# Designing a Minibinder Against a UspA Domain Protein

The target is a UspA domain-containing protein from Natrialbaceae, and the sequence shown may be only one domain of it. UspA domains are named after the universal stress protein family. Everything here, structures and outcomes alike, is computed; nothing has been measured at the bench.

Target sequence: MVIIAAVDQTEPNDDVVREGRRLADAFGAPLHVVHALDRSTFIELERGQVEDEGETVPLEEVRGMGQTIASEALERIGVEGTPVGLVGEPAEEIIDYADRNDASHIVLGGRSRSPVGKALFGSVTQSVLLNTSRPVVSVHNEEA

The binder is a minibinder of 83 residues. Starting design: GLRVYIFNAYEPSEEGYQFIKRSFEEYERAFKEQARDFLENGGSEEEAEELLENFEEYQLLKRLYRKYERLYKAYVRREAANQ

Modelled complex:
């Protein structure tokens, strides 16, 4: 049984990790900080370009970048946890990882802004909420 | 400050339900106003792309609201039956 905190490359990852650590302490469970990254996004980040047909990237490189992102989120806060890189569509991979590890909670960040000016769940959070029956914790920072 | 909402499919809370409901209703109102303004007055290609992105987000939030509404109402009925 674990607490999962899913982070992305932007704010508010710090609050997500802090809430994950708080829950992990409260339940006496390990904290896993995860970042899911698909190959197309990895290539865009590395090269600033869309993936070309036939282009291959070793799955371990994609996983490694995700793990590094998760590790850096833990280091910024200075809390203990296990950084995990996942490869694939973020919502699907987060749910699958939670199922494999029998997660008690999935912690995700909310958006502070949407195109119509209201703070809402991000698309990954909405997809996770739609497709899991596990408890989901959504963290919103209204004044940062 | 920090606000935290917990969404449990088996024991949905009124607070979580009301948050999703308010979020959806506010988004729906704003989106429909934006769509109406665009259809009546036109807009740039950039504004059209923004409207399409907002429509996709609106559809996702609508699905989420309908799902959580069903879960919450079913839970309330189960709790009433167990009283």
């Amino acid at each position: 049984m674990v607490i999962i905190a899913a982070v992305d490359q932007t704010e508010p990852n710090d609050d997500v990790v802090r809430e994950g650590r708080r829950l992990a302490d409260a339940f006496g469970a390990p904290l896993h900080v995860v970042h899911a990254l698909d190959r197309s996004t990895f290539i865009e980040l590395e090269r600033g370009q869309v993936e070309d047909e036939g282009e291959t990237v070793p799955l371990e490189e994609v996983r490694g970048m995700g793990q590094t992102i998760a590790s850096e989120a833990l280091e910024r806060i200075g809390v203990e946890g296990t950084p995990v890189g996942l490869v694939g569509e973020p919502a699907e991979e987060i749910i699958d990882y939670a199922d494999r590890n029998d997660a008690s909670h999935i912690v995700l960040g909310g958006r502070s802004r949407s195109p119509v000016g209201k703070a809402l769940f991000g698309s990954v959070t909405q997809s996770v909420l739609l497709n899991t029956s596990r408890p989901v914790v959504s963290v919103h920072n209204e004044e940062a | 400050g920090l606000r935290v909402y917990i969404f449990n499919a088996y024991e949905p809370s009124e607070e979580g339900y009301q948050f999703i409901k308010r979020s959806f209703e506010e988004y729906e109102r704003a989106f429909k106003e934006q769509a109406r303004d665009f259809l009546e007055n036109g807009g740039s290609e950039e504004e059209a792309e923004e409207l399409l992105e907002n429509f996709e987000e609106y559809q996702l939030l609508k699905r989420l609201y309908r799902k959580y509404e069903r879960l919450y109402k079913a839970y309330v009925r189960r709790e009433a039956a167990n009283q």

The site centres on a target strand, P135 to E142, whose edge is open to pairing. Beside it lie a greasy patch, including F121, L129 and L130, and a more polar stretch around Q126. In the starting model, the binder's first strand pairs with the target strand through backbone H-bonds: G1 with E142, R3 with H140, Y5 with S138 and F7 with V136. Two binder helices cover the neighbouring surface. Helix 1 brings F19, I20 and S23 to F121, L120 and H140, while helix 2 brings L64 and K67 to L129 and L130.

## 1. A9P, in the loop after the strand

Binder residue A9 sits just past the pairing strand, against the target's S133. What does a proline do there? A9P is expected to help, and it joins the running best. P9 still packs on S133, and its neighbour N8 now packs on P135. Proline restricts the backbone, so a likely reason is that it steadies the loop where the chain leaves the strand.

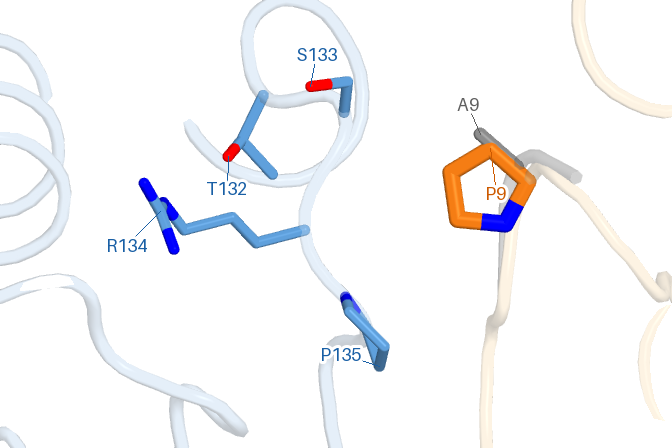
A9P in close-up, with the old side chain gray, the new one orange and the target's T132, S133, R134 and P135 blue. In every panel, a dashed line is a polar contact in that particular model; the description keeps to bonds found in a majority of the models.

## 2. F31Y, on helix 1

F31 lies at the margin of the interface, with only a faint touch on the target's V116. Does a hydroxyl on that ring matter? F31Y is expected to make no real difference, and F31 stays. The new tyrosine has no lasting contact with the target. With so little contact before or after, a flat result is unsurprising.

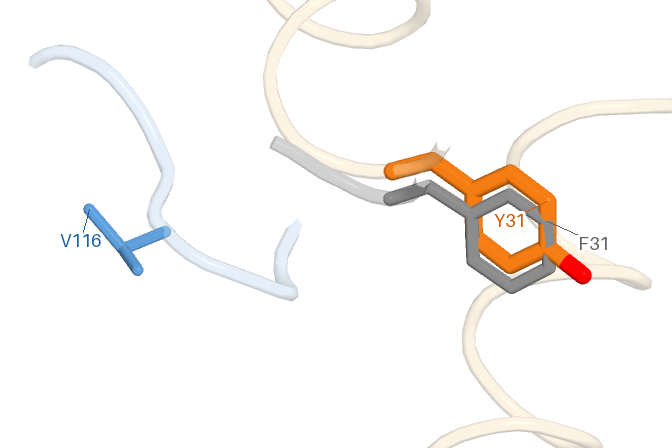
F31Y in close-up, with the target's V116.

## 3. L64V, on helix 2

L64 reaches into the greasy patch, packing on F121, L129 and L130. What if it is trimmed to valine? L64V is expected to help, and V64 is carried forward. V64 keeps L129, gives up F121 and L130, and meets Q126 instead. Around it, F7 gains V136, P9 gains R134, and Y27 trades V116 for G117. The smaller side chain may leave its neighbours room to pack better.

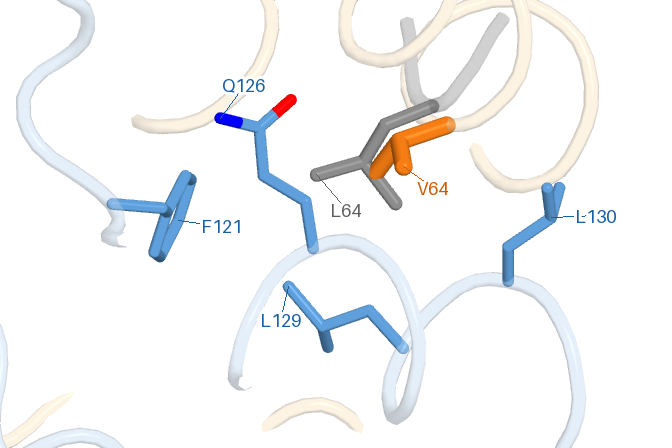
L64V in close-up, with the target's F121, Q126, L129 and L130.

## 4. Y5W, in the middle of the strand

Y5 pairs with S138 through its backbone and lays its ring on H140. Would a larger aromatic ring do more? Y5W is expected to leave things about even, so Y5 remains. W5 keeps both contacts, while elsewhere F7 loses V136 and A30 picks up V116. Both side chains are large and aromatic, which probably explains why H140 accepts either.

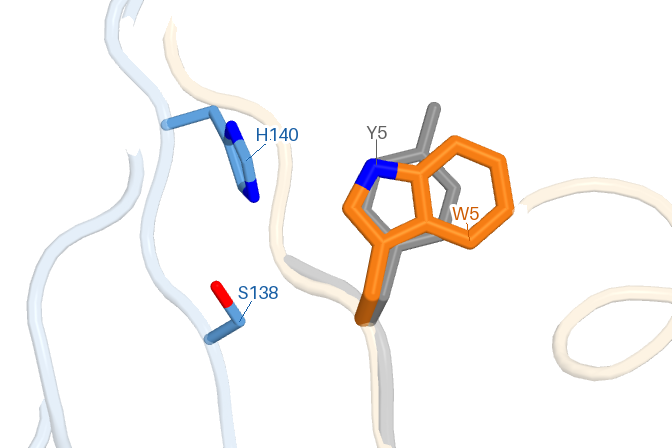
Y5W in close-up, with the target's S138 and H140.

## 5. N54I, L61A and V64P, together on helix 2

L61 packs on F121 and Q126 and also makes a backbone H-bond to Q126; V64 packs on Q126 and L129; N54 has no lasting contact. What happens when all three change at once? N54I, L61A and V64P together are expected to change little, and none is kept. I54 finds V116 and P64 adds L130, but A61 retains only a light touch on Q126. Gains and losses may offset each other, though the contacts cannot show which edit does what.

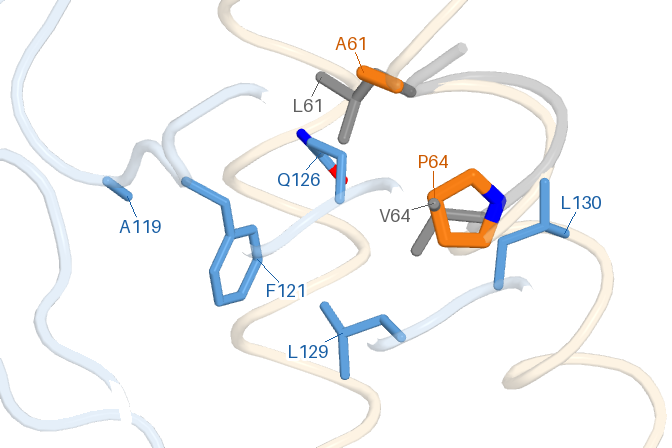
V64P and L61A in close-up, with the target's A119, F121, Q126, L129 and L130.

## 6. G1L, P9L and L61K, across strand, loop and helix

This design touches three separate regions: G1 at the start of the strand, P9 in the loop and L61 on helix 2. How does the interface take it? G1L, P9L and L61K together are expected to hurt badly, and all three are dropped. L1 keeps its backbone pairing with E142. L9 holds S133 but loses R134. K61 gives up F121 and the backbone H-bond, though its side chain now H-bonds to Q126. A charged lysine near greasy F121 is a plausible problem, but no variant here isolates it.

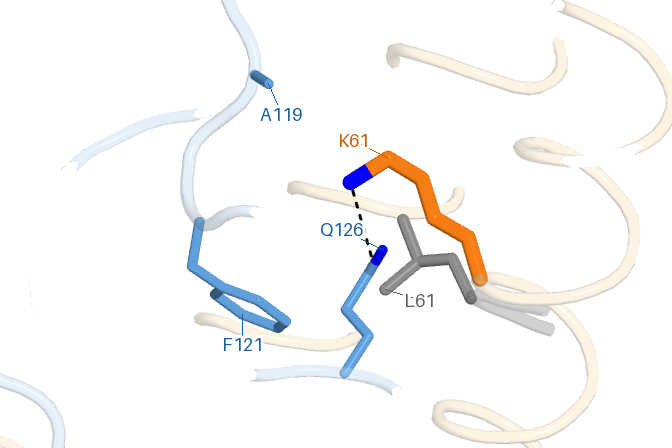
L61K in close-up, with the target's A119, F121 and Q126.

## 7. L2F, near the start of the strand

L2 packs on the target's D15 and V139. Can a phenylalanine fill that place? L2F is expected to be neutral, and L2 stays. F2 still meets D15 but no longer packs on V139. Since both residues are greasy, the swap changes little in character, and the lost contact seems to carry little weight in the prediction.

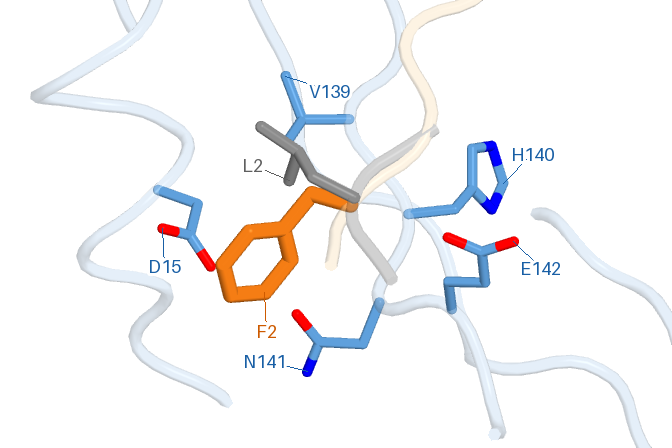
L2F in close-up, with the target's D15, V139, H140, N141 and E142.

## 8. E57D, on helix 2

E57 looks busy: it forms a salt bridge with R111, H-bonds to Q126 and to the backbone of A119, and packs on A119. What does shortening this acid by one carbon cost? E57D is expected to come out level, and E57 is retained. D57 only grazes S123 and Q126. Aspartate has the same charge but a shorter reach, so the contacts go, yet the prediction hardly registers their loss.

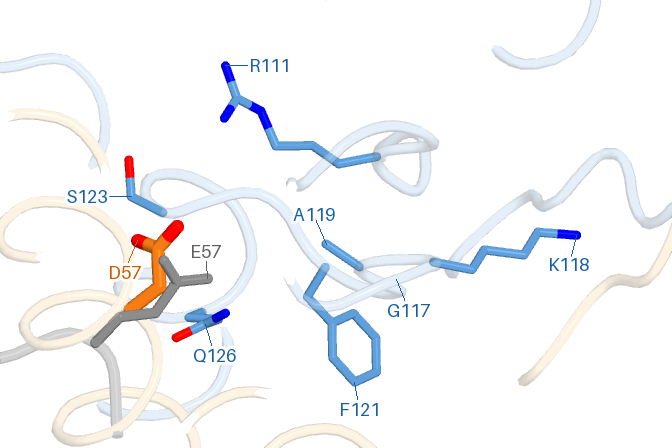
E57D in close-up, with the target's R111, G117, K118, A119, F121, S123 and Q126.

## 9. I6L, E57D and V64L, on strand and helix 2

Here V64 returns to leucine, with E57D alongside and I6L on the strand, where I6 lightly touches V136 and V137. Where does that leave the design? I6L, E57D and V64L together are expected to hurt, and none is adopted. L64 regains F121 and L130 but drops Q126, while F7 loses V136 and P9 loses R134. E57D is neutral alone, and L64V helps earlier, so the bulkier leucine is a reasonable suspect. I6L remains untested by itself.

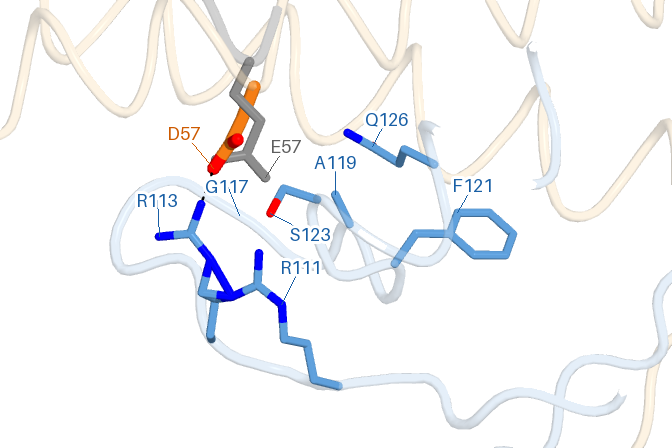
E57D in close-up, with the target's R111, R113, G117, A119, F121, S123 and Q126.

## 10. Y10N, Y27F and Y68W, three tyrosines

Y10 barely meets S133, Y27 packs on G117, K118 and A119, and Y68 packs on L129. What comes of replacing all three? Y10N, Y27F and Y68W together are expected to help, and all three enter the running best. N10 has no lasting contact, and F27 keeps the contacts of Y27. W68 still packs on L129 and adds a side-chain H-bond to its backbone, while S23 gains one to the backbone of L120. Tryptophan offers both a broad greasy surface and an N–H, which suits L129, but the credit belongs to the set.

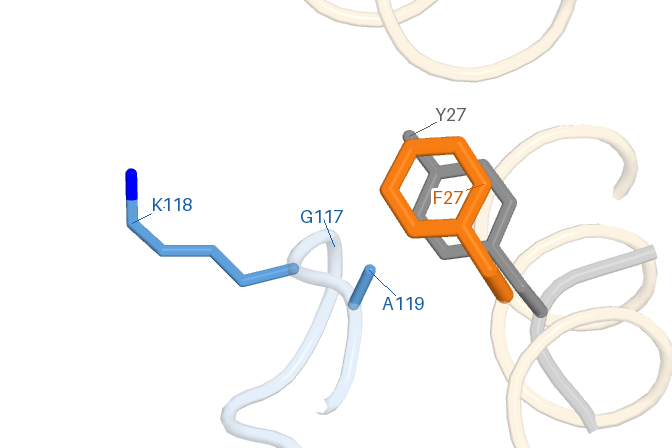
Y27F in close-up, with the target's G117, K118 and A119.

## 11. F7V, E57L and L61Q, on strand and helix 2

F7 pairs with V136 through its backbone, and its ring packs on F121, L129, V136 and S138. Can a small valine stand in, with E57L and L61Q beside it? F7V, E57L and L61Q together are expected to hurt severely, and the running best is unchanged. V7 keeps the backbone pairing but packs only on L129. Q61 still holds Q126, L57 moves to S123, and W68 loses L129 altogether. Valine's small size probably leaves the patch poorly filled, though the other edits may share the blame.

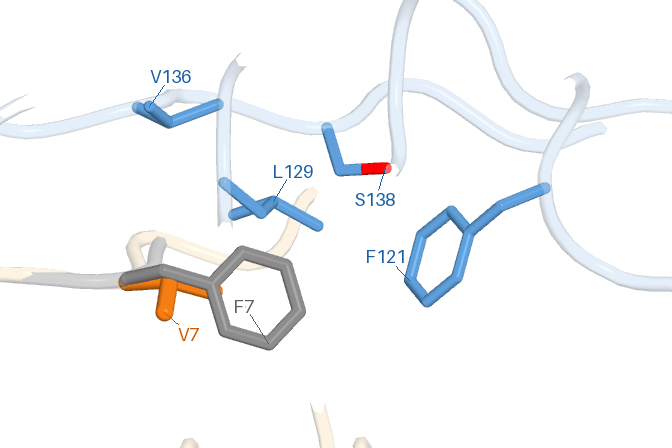
F7V in close-up, with the target's F121, L129, V136 and S138.

## 12. F7Y, E57D and R63F, on strand and helix 2

If the ring at position 7 is kept but given a hydroxyl, does the patch accept it? F7Y, E57D and R63F together are expected to hurt, so F7, E57 and R63 all stay. Y7 holds L129 and V136 but loses F121 and S138. F63 packs on L130 just as R63 does, and S23 loses its H-bond to L120. The polar hydroxyl may sit poorly in a greasy patch. E57D is neutral in an earlier background, but R63F is not separated from F7Y.

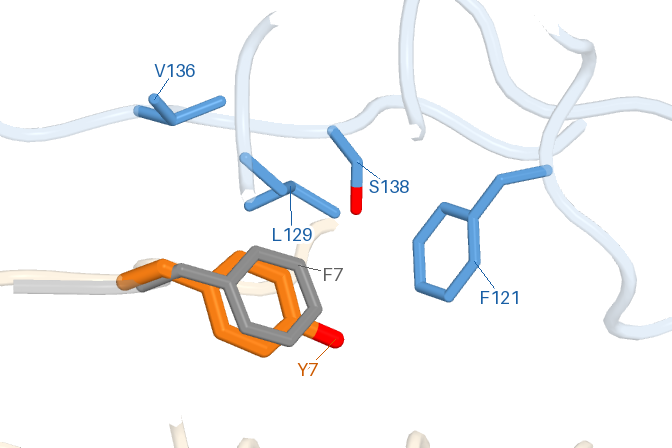
F7Y in close-up, with the target's F121, L129, V136 and S138.

## 13. R3H, on the strand

R3 pairs with H140 through its backbone and forms a salt bridge with E142. Is that charge pair needed? R3H is expected to have no clear effect, and R3 remains. H3 keeps the backbone pairing and still packs on E142, but the salt bridge disappears. Histidine is often uncharged, which may be why it does not replace the bridge; the prediction seems to put little value on it.

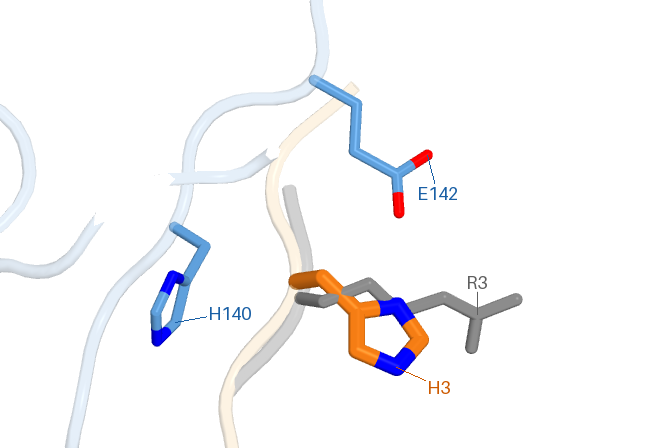
R3H in close-up, with the target's H140 and E142.

## 14. F7I, E57R and K67A, on strand and helix 2

K67 H-bonds through its side chain to the backbones of L129, L130 and T132. What if it shrinks to alanine while F7 becomes isoleucine and E57 becomes arginine? F7I, E57R and K67A together are expected to do serious harm, and none is carried forward. A67 has no lasting contact. I7 keeps F121 and L129 but not V136 or S138, and R57 turns to the backbone of F121. Alanine cannot form K67's side-chain H-bonds, a likely part of the cost, but the shares cannot be divided.

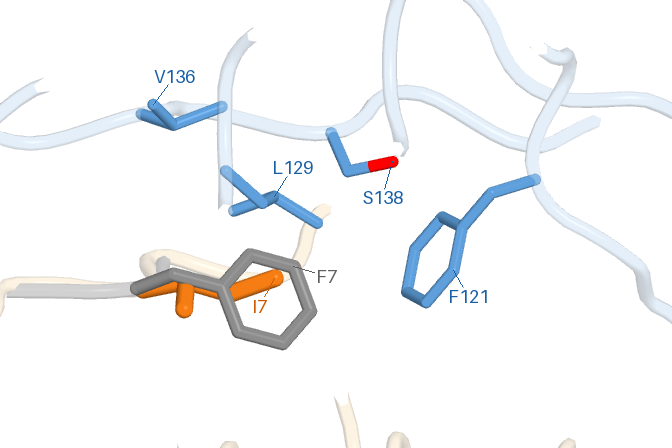
F7I in close-up, with the target's F121, L129, V136 and S138.

## 15. V64I, on helix 2

Valine and isoleucine differ by a single carbon. Does position 64 notice? V64I is expected to hurt, even as a lone edit, and V64 stays. I64 keeps Q126 but swaps L129 for L130, and L61 loses its backbone H-bond to Q126. The extra bulk probably disturbs a snug fit.

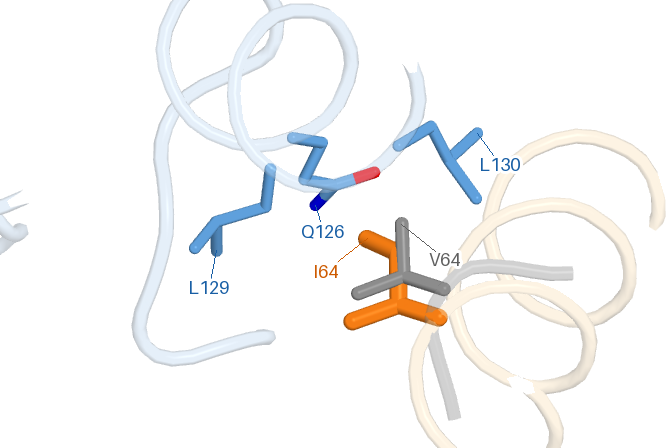
V64I in close-up, with the target's Q126, L129 and L130.

## 16. N54L, on helix 2

N54 only brushes G117. Could a greasy leucine find more to hold? N54L is expected to neither gain nor lose ground, and N54 stays. L54 makes no lasting contact with the target. The position simply seems too marginal to matter much.

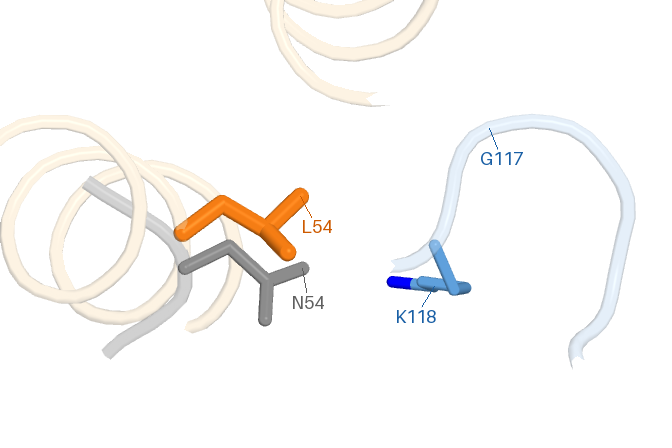
N54L in close-up, with the target's G117 and K118.

## 17. L60Q, on helix 2

L60 packs on the target's Q126. Would a polar partner serve as well? L60Q is expected to perform about the same, and L60 is kept. Q60 also packs on Q126, although L61 loses its backbone H-bond there and Y5 loses one to E142. A polar side chain is at home beside glutamine, which may balance those losses.

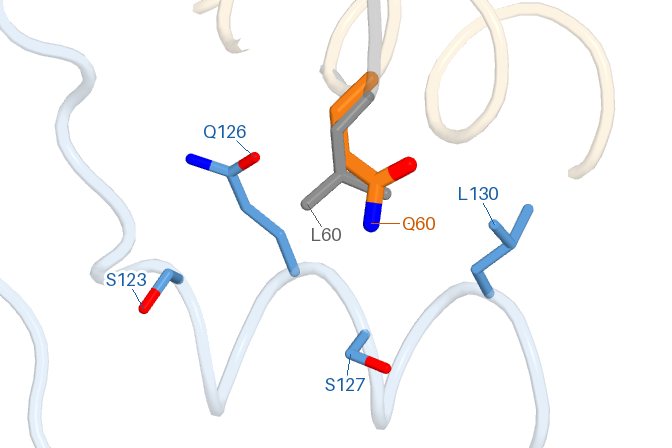
L60Q in close-up, with the target's S123, Q126, S127 and L130.

## 18. Q18E, on helix 1

Q18 has no lasting contact with the target. Does adding a negative charge there change anything? Q18E is expected to be neutral, and Q18 stays. E18 touches nothing on the target either, so the contacts offer no reason for a shift.

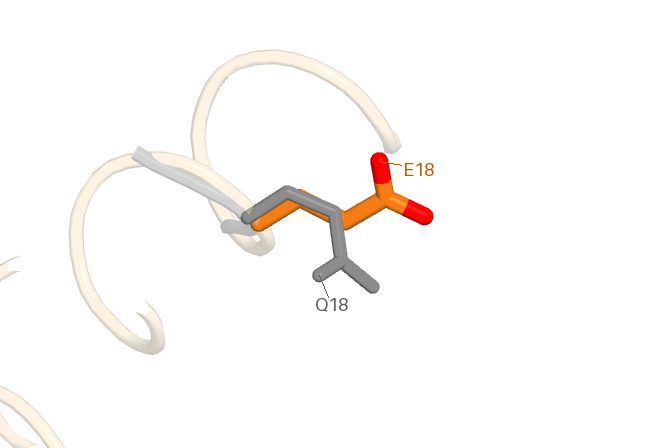
Q18E in close-up, where no target residue is close enough to be drawn.

## The best design and what this target wants

The overall best design carries A9P, L64V, Y10N, Y27F and Y68W. It is predicted to be far better than the start, with a confidently modelled interface.

Final design: GLRVYIFNPNEPSEEGYQFIKRSFEEFERAFKEQARDFLENGGSEEEAEELLENFEEYQLLKRVYRKWERLYKAYVRREAANQ

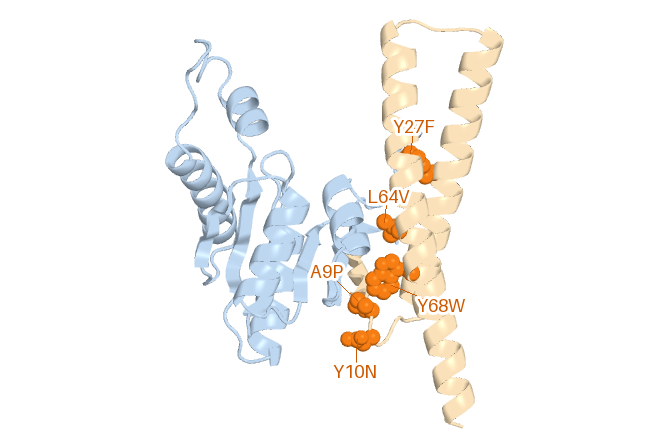
The whole final complex, with the target pale blue, the binder pale orange and the side chains that differ from the start shown as orange spheres.

The predictions favor a binder strand that pairs with the target's 136–142 edge through its backbone. Along it, side chains at positions 2, 3 and 5 have some freedom: L2F, R3H and Y5W are all neutral. Position 7 appears to want phenylalanine, packed against F121, L129, V136 and S138. Valine, isoleucine and tyrosine all appear in designs that are expected to hurt, though always with other edits.

After the strand, proline at position 9 is favored. On helix 2, position 64 calls for a compact greasy residue: valine is favored over leucine, and isoleucine is expected to hurt by itself. Nearby, a lysine at 67 that reaches the backbones of L129, L130 and T132, and a tryptophan at 68 against L129, look worth keeping, though neither is tested alone. On helix 1, phenylalanine at 27 fits the G117 to A119 stretch, with the same caveat.

The predictions advise against extra bulk at 64 and against giving up the F7 ring. Lysine or glutamine at 61 deserves caution, since both occur in designs expected to do much worse, but neither is isolated. Finally, a contact is not automatically valuable: E57D loses several at no predicted cost, while V64I changes only a few and is expected to hurt.